Side-chain recognition between a nanobody and a nitrogen fixation protein

The target was a bacterial nitrogen fixation protein, possibly a single domain of it.

Target sequence: MADLTCPSARAAPGAKLIGTLGADGRVKPLRTPLEVDADFIARAKRQGEPEARMRFAAPCAQGGCGHWTGQACGLIDRVLDHIATLPQDVRAKTLPPCTIRGDCRWYHQTGAEACRSCDLVVRLPAEPVAAE

Starting nanobody: QVQLVESGGGLVQAGGSLRLSCAASGIDISYVRMAWYRQDPGKQRALVARIYRSGSTEYDDSVKGRFTISRDNAKNTVHLQMNSLKPEDTAVYYCNALDYRDSTQYWGQGTQVTVSS

Computed backbone of the complex, before any changes:
Amino acid sequence: MADLTCPSARAAPGAKLIGTLGADGRVKPLRTPLEVDADFIARAKRQGEPEARMRFAAPCAQGGCGHWTGQACGLIDRVLDHIATLPQDVRAKTLPPCTIRGDCRWYHQTGAEACRSCDLVVRLPAEPVAAE
Amino acid sequence: QVQLVESGGGLVQAGGSLRLSCAASGIDISYVRMAWYRQDPGKQRALVARIYRSGSTEYDDSVKGRFTISRDNAKNTVHLQMNSLKPEDTAVYYCNALDYRDSTQYWGQGTQVTVSS
Repeated sequence: MADLTCPSARAAPGAKLIGTLGADGRVKPLRTPLEVDADFIARAKRQGEPEARMRFAAPCAQGGCGHWTGQACGLIDRVLDHIATLPQDVRAKTLPPCTIRGDCRWYHQTGAEACRSCDLVVRLPAEPVAAE
Repeated sequence: QVQLVESGGGLVQAGGSLRLSCAASGIDISYVRMAWYRQDPGKQRALVARIYRSGSTEYDDSVKGRFTISRDNAKNTVHLQMNSLKPEDTAVYYCNALDYRDSTQYWGQGTQVTVSS
């Protein structure tokens, strides 16, 4: 199985910061991803959960992720179902710029439809699956 | 032109089983999300089960452990295996397809399932 990247990973040392939440409620991509360390994460947590305002990328944890269904990322499946209930014009009309698309778990799994909705996804703080 | 045609409904005693089938034409189901809904008289359709393009499945709590949704991409069909049927499962069941590209939903004509006590 190819080694794929989660585009909405937890804030953890070694992850790459790839975007931040804009005033319109959408994630704005950074031009250049920033690898974050423990000090960055600790400072960010003083202002609330980083995932609520920042988008991180890291290797897909598959079974180590609470969203993994045993076969696939369940988060993007549920997101696309929800997005389908919204007006068509909330989604990007073309593929937006993306620094990780070639190895992206969501792109590999669902194609361009994930990318057209990606900036609408804000990872909620959820109870982690125990590390293995 | 997309068509979804359900079959396999009917009358069955409580505790019995039925297998619903949904044959699709005009759309390749391997690229879309498929689902089964039910409708009671006077109510809106309610989700029973869905199967994502990825193969992942989700079920309404009332049918977990008793119903199984599956797809056969080679035959362009989706199935709902309904075991341990209860009178409360009596409804018209509809096959549904969702195309994420344009949010178009397609519906079948429905098939009646009746579970006698």

The site centred on a target helix bearing Asp77, Arg78, Leu80, Asp81 and Ala84. Loops around Thr69 and from Leu86 to Arg91 flanked it, with Gln109 and Glu113 nearby. Numbering is sequential along each chain and follows no antibody scheme.

All structures and binding outcomes here were predicted by computer, not measured. Each round modified the best design so far, called the reference.

1. Binder Ser103, in the CDR3 loop, was changed to Asp. The serine lay against target Ala84 and hydrogen-bonded to Arg91. Predicted affinity was lower, and no reliable binding pose emerged. A negative charge may have suited this largely acidic site poorly, despite the nearby arginine.

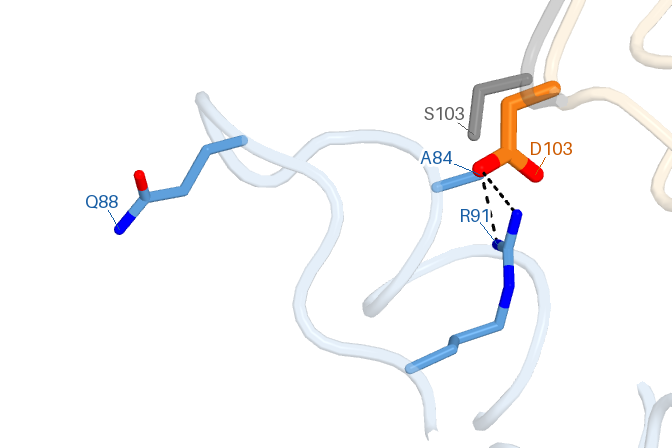
Ser103 to Asp, with the old side chain gray, the new one orange, and target Ala84, Gln88 and Arg91 blue. Dashes in these pictures mark polar contacts in a single prediction; some don't hold up in repeat predictions, and the text doesn't count them.

2. This round combined Thr57 to Trp in CDR2 with Ser103 to Arg. The threonine had no persistent contact, while the serine met target Ala84 and Arg91. Predicted affinity was much higher, and the variant became the reference. Arg103 hydrogen-bonded to the target backbone at Ala84, Leu86 and Gln88 and rested against Ala84, Asp89 and the like-charged Arg91. Trp57 found no consistent partner. Arginine can engage several carbonyls at once, a plausible benefit, but the round did not separate the two substitutions.

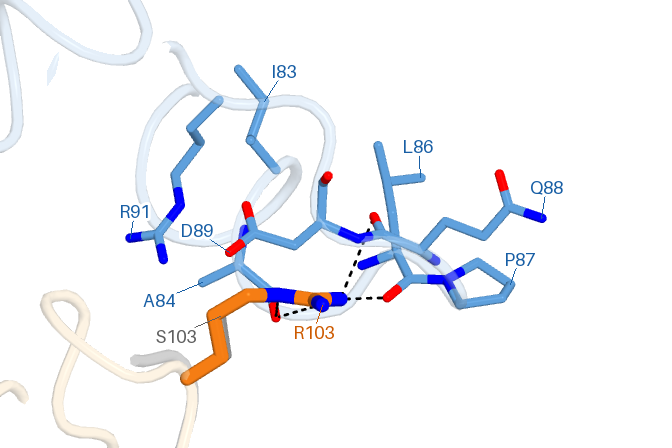
Ser103 to Arg, with target Ala84, Leu86, Gln88, Asp89 and Arg91.

3. Binder Arg103, which bonded to the backbone of three target residues, was changed to Tyr. Predicted affinity fell sharply. The variant could not be placed with confidence, perhaps because a rigid ring with one hydroxyl could not reproduce those bonds.

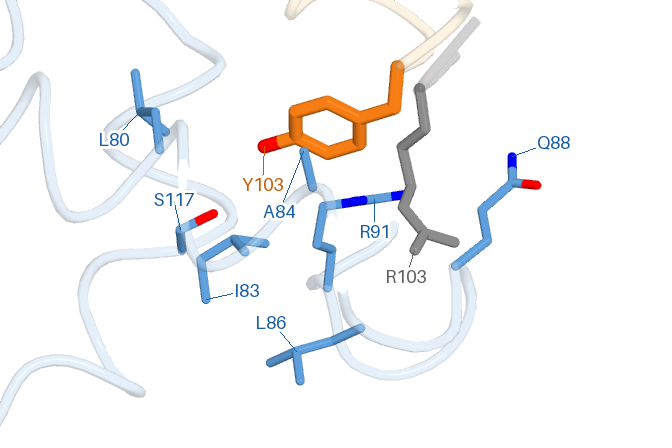
Arg103 to Tyr, beside target Ala84, Leu86, Gln88 and Arg91.

4. Arg103 to Lys replaced the same backbone-binding side chain with another cation. The predicted affinity was lower. Lysine kept the bonds to target Leu86 and Gln88 and still touched Ala84 and Asp89, but lacked the bond to Ala84. Arginine's branched array of donors therefore seemed to matter beyond its charge.

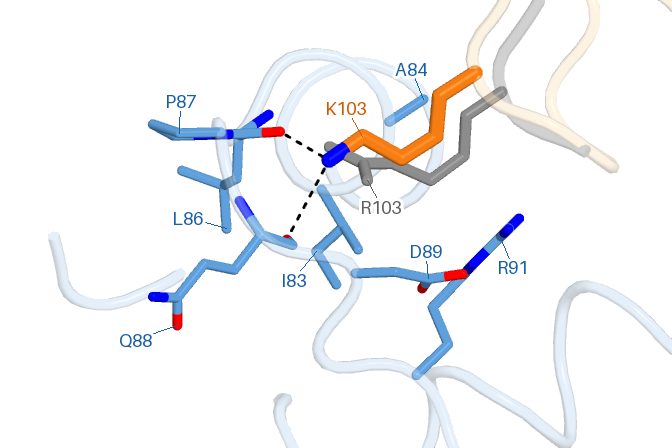
Arg103 to Lys, with target Ala84, Leu86, Gln88 and Asp89.

5. In CDR3, Tyr100 to Lys replaced a residue that lay against target Leu80, Asp81 and Ala84 and bonded through its backbone to Arg91. Predicted affinity rose, and the substitution was kept. Lys100 still touched Leu80 and Ala84 and formed a salt bridge with target Glu113, while the backbone of binder Trp57 gained a bond to target Thr69. Lysine probably preserved nonpolar packing while bringing positive charge to an acidic surface.

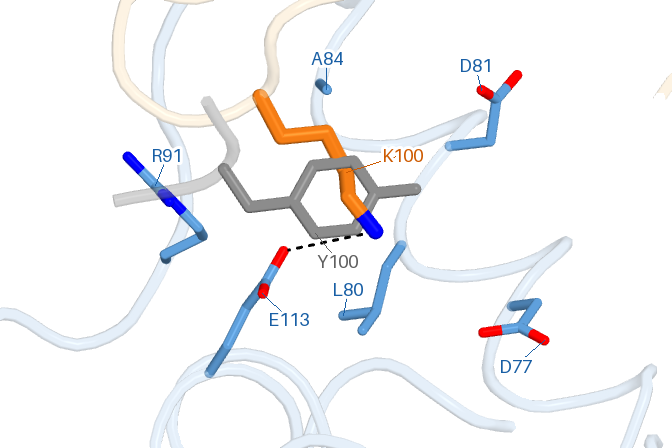
Tyr100 to Lys, among target Leu80, Asp81, Ala84 and Glu113.

6. Binder Ser54 in CDR2, which hydrogen-bonded to target Asp77 and touched Gln109, was changed to Val. Predicted affinity was much lower, with no dependable pose. Loss of the hydroxyl, added bulk or both could have been responsible.

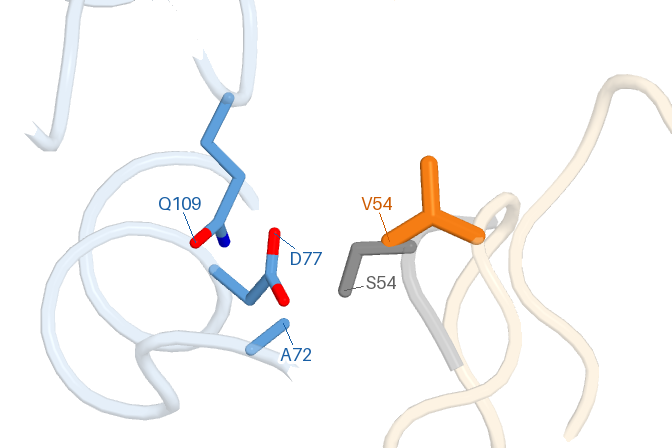
Ser54 to Val, overlaid on the earlier pose, with target Ala72, Asp77 and Gln109.

7. Tyr52 to His altered a CDR2 ring that rested on target Asp77, Arg78 and Asp81. With a higher predicted affinity, this variant became the reference. His52 touched only the two aspartates. Binder Lys100 lost its salt bridge to Glu113 but gained contact with Asp81 and a bond to the Asp77 backbone, and the backbone of binder Arg101 bonded to target Arg91. The smaller polar ring may have let both loops settle more favorably.

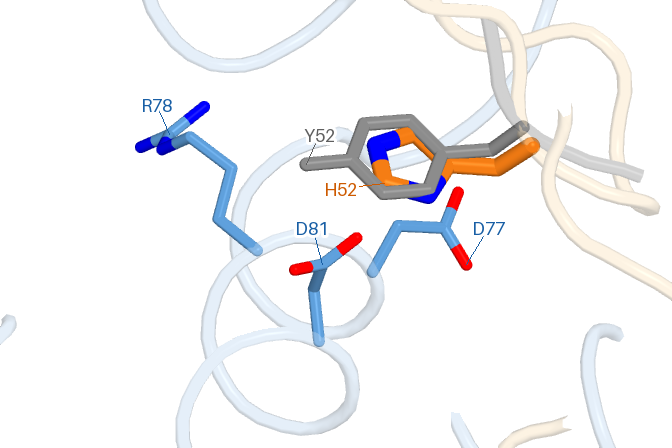
Tyr52 to His, against target Asp77, Arg78 and Asp81.

8. Binder Lys100 was returned to Tyr. The lysine had bonded to the target's Asp77 backbone and touched Leu80, Asp81 and Ala84. Predicted affinity dropped. Tyrosine retained Leu80, Asp81 and a backbone bond to Arg91, but lost Asp77 and Ala84. Lysine was thus preferred even without the Glu113 bridge, possibly for its flexibility and general charge complementarity.

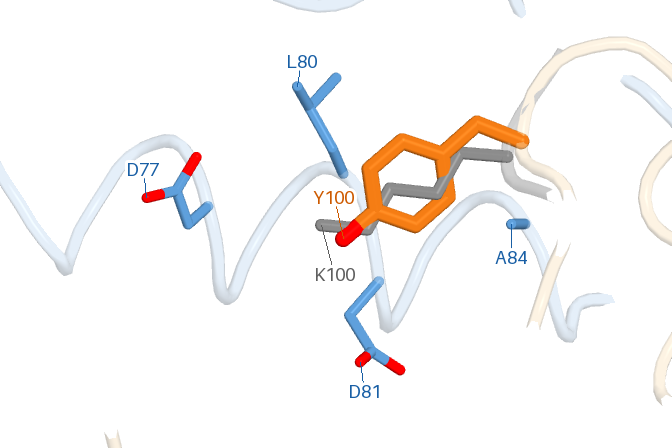
Lys100 to Tyr, with target Asp77, Leu80, Asp81 and Ala84.

9. His52 to Asn was paired with Gly55 to Ser. The histidine lay on target Asp77 and Asp81, while the glycine only grazed Thr69 and Gly70. The pair gave a much lower predicted affinity. Asn52 touched Asp77 alone, and Ser55 brushed Thr69. Either lost ring packing or a loop shape that needed glycine could have explained the decline.

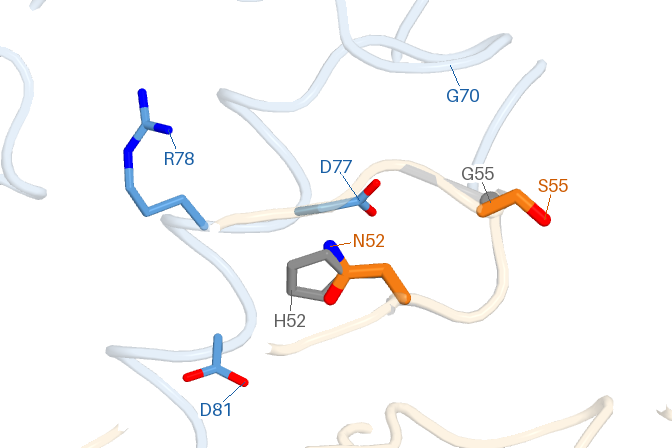
His52 to Asn and Gly55 to Ser, near target Gly70, Asp77, Arg78 and Asp81.

10. Binder Arg101 in CDR3, whose backbone bonded to target Arg91, was changed to Leu. Predicted affinity was essentially unchanged, and the reference kept its arginine. Leucine made the same bond, which suggested that the side chain contributed little.

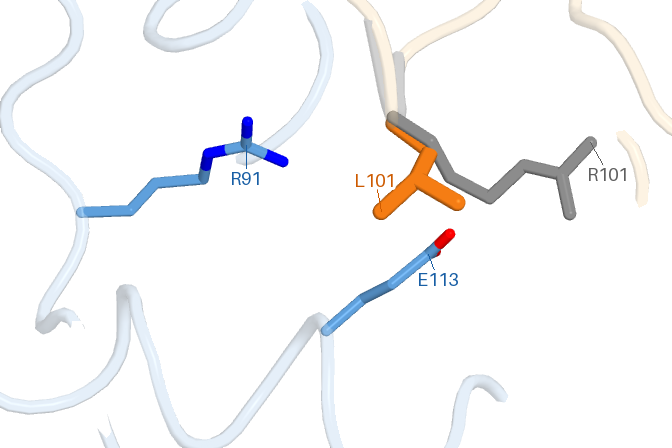
Arg101 to Leu, with target Arg91 and Glu113.

11. Arg103 to Thr shortened the binder side chain that reached the target backbone at Ala84, Leu86 and Gln88. A large fall in predicted affinity followed, and the pose was uncertain. Threonine was presumably too short to span those carbonyls.

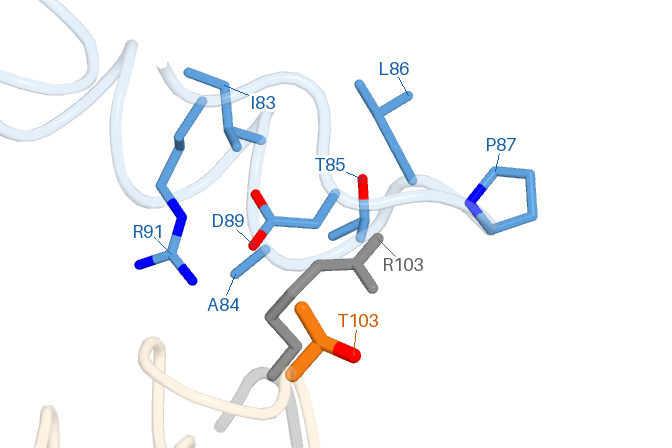
Arg103 to Thr, beside target Ala84, Leu86, Asp89 and Arg91.

12. Ser54 to Gly and Gly55 to Ala were made together. The serine engaged target Asp77 and Gln109, and the glycine skimmed Thr69 and Gly70. Predicted affinity was far lower, and no convincing complex was obtained. The missing hydroxyl or altered loop flexibility may have been the cause, but neither substitution was tested alone.

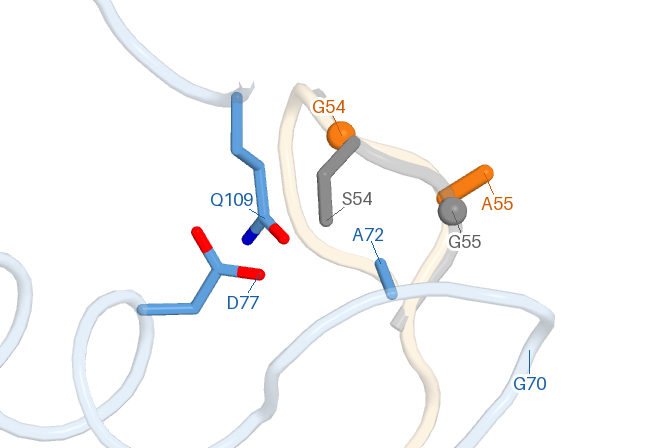
Ser54 to Gly and Gly55 to Ala, overlaid on the earlier pose, with target Gly70, Ala72, Asp77 and Gln109.

13. His52 to Tyr accompanied Ser54 to Leu. Both old residues contacted target Asp77, with the histidine also on Asp81 and the serine on Gln109. Predicted affinity dropped steeply, leaving no trustworthy pose. Earlier references had accommodated Tyr52, so the bulky, nonpolar leucine was the stronger suspect, although both could have contributed.

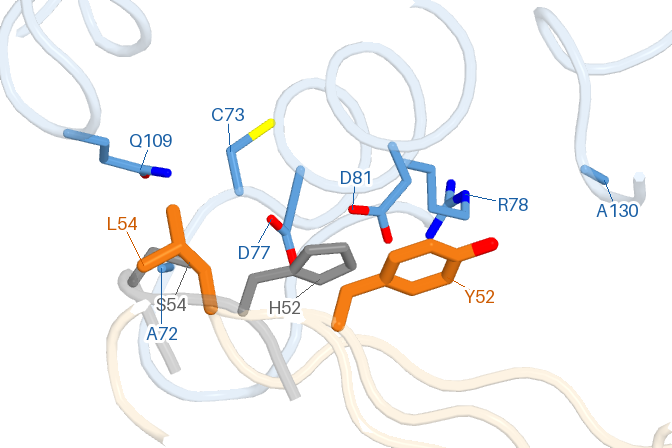
His52 to Tyr and Ser54 to Leu, with target Asp77, Arg78, Asp81 and Gln109.

14. Binder Trp57 was returned to Thr. By now the tryptophan lay against target Thr69 and Gly70, its backbone bonded to Thr69. The reversion left predicted affinity much lower. Threonine held no lasting contact, so the broad indole probably steadied CDR2 against this loop, a role not apparent in round 2.

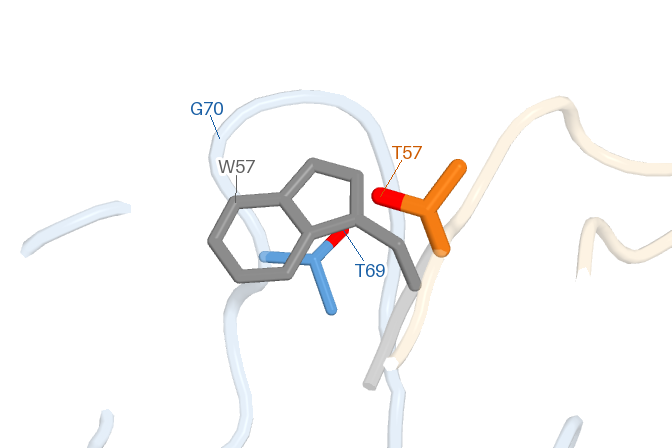
Trp57 to Thr, beside target Thr69 and Gly70.

15. Ser54 to Asp replaced the binder residue that bonded to target Asp77 and touched Gln109. Predicted affinity was far below that of the reference, and the binding geometry was unresolved. Repulsion between the new carboxylate and Asp77 was a likely cause.

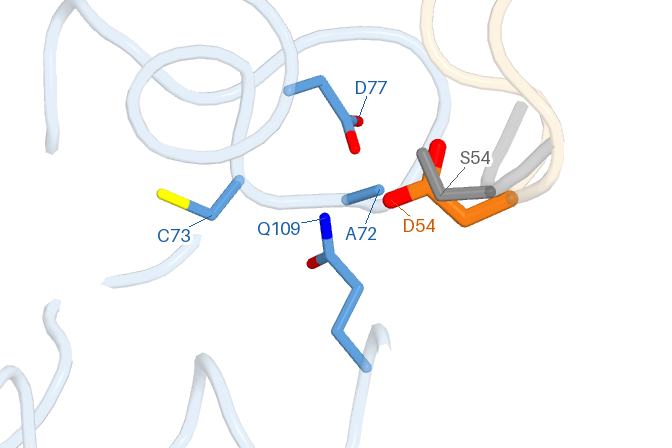
Ser54 to Asp, overlaid on the earlier pose, with target Ala72, Cys73, Asp77 and Gln109.

16. Binder Arg33 in CDR1, salt-bridged to target Asp81, was changed to Lys. Despite the conserved charge, predicted affinity was much lower, and no secure pose was found. The bridge may have required arginine's reach and planar, paired donors.

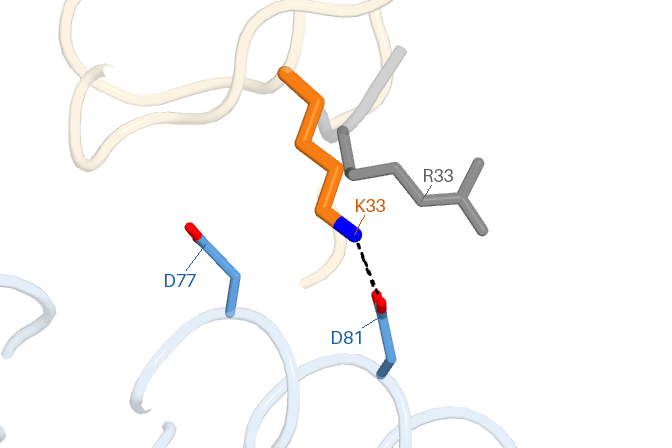
Arg33 to Lys, with target Asp77 and Asp81.

17. Ser56 to Trp in CDR2 was combined with Arg101 to Asp. The serine hydrogen-bonded to target Asp77, and the arginine's backbone to Arg91. Predicted affinity fell greatly, and the variant's placement was unreliable. Crowding and a lost bond at position 56, or negative charge at 101, were possible reasons that this round could not distinguish.

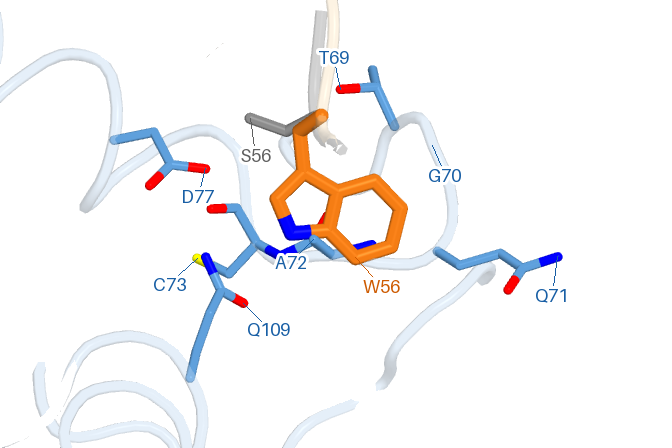
Ser56 to Trp, overlaid on the earlier pose, with target Thr69, Gly70, Ala72 and Asp77.

The best design was the reference from round 7, carrying Tyr52 to His, Thr57 to Trp, Tyr100 to Lys and Ser103 to Arg. Its predicted affinity was much higher than that of the starting nanobody, and its interface was modelled with confidence.

Final nanobody: QVQLVESGGGLVQAGGSLRLSCAASGIDISYVRMAWYRQDPGKQRALVARIHRSGSWEYDDSVKGRFTISRDNAKNTVHLQMNSLKPEDTAVYYCNALDKRDRTQYWGQGTQVTVSS

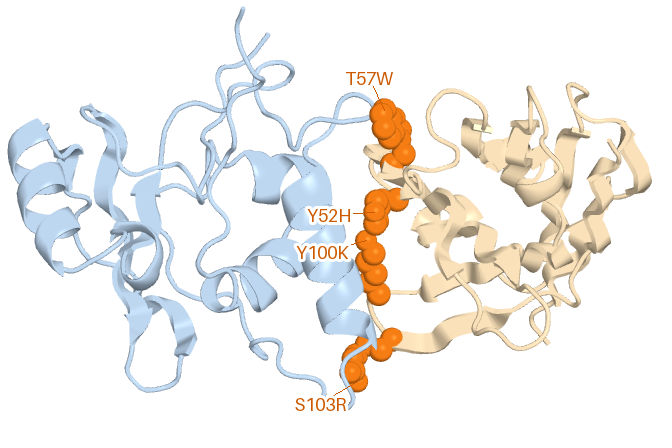
The final complex, with the target pale blue, the binder pale orange and the side chains that differ from the start as orange spheres.

The predictions favored a binder that surrounded the target's two helical aspartates with cations and hydrogen-bond donors. Binder Arg33 and Arg50 paired with Asp81, Ser54 and Ser56 bonded to Asp77, and the compact ring of His52 lay across both. Binder Lys100 combined positive charge with packing along the helix, beside Leu98. At the flanks, the preferred side chains were a large aromatic at binder position 57, against target Thr69 and Gly70, and arginine at 103, reaching the target backbone where the helix ended. Position 101 accepted either arginine or leucine.

The predictions disfavored lysine as a stand-in for arginine at binder positions 33 and 103, along with short, acidic or aromatic residues at 103, valine or aspartate at 54, and threonine at 57. Replacing Gly55 or Ser56 also accompanied much lower predicted affinity, although both were changed only alongside other substitutions.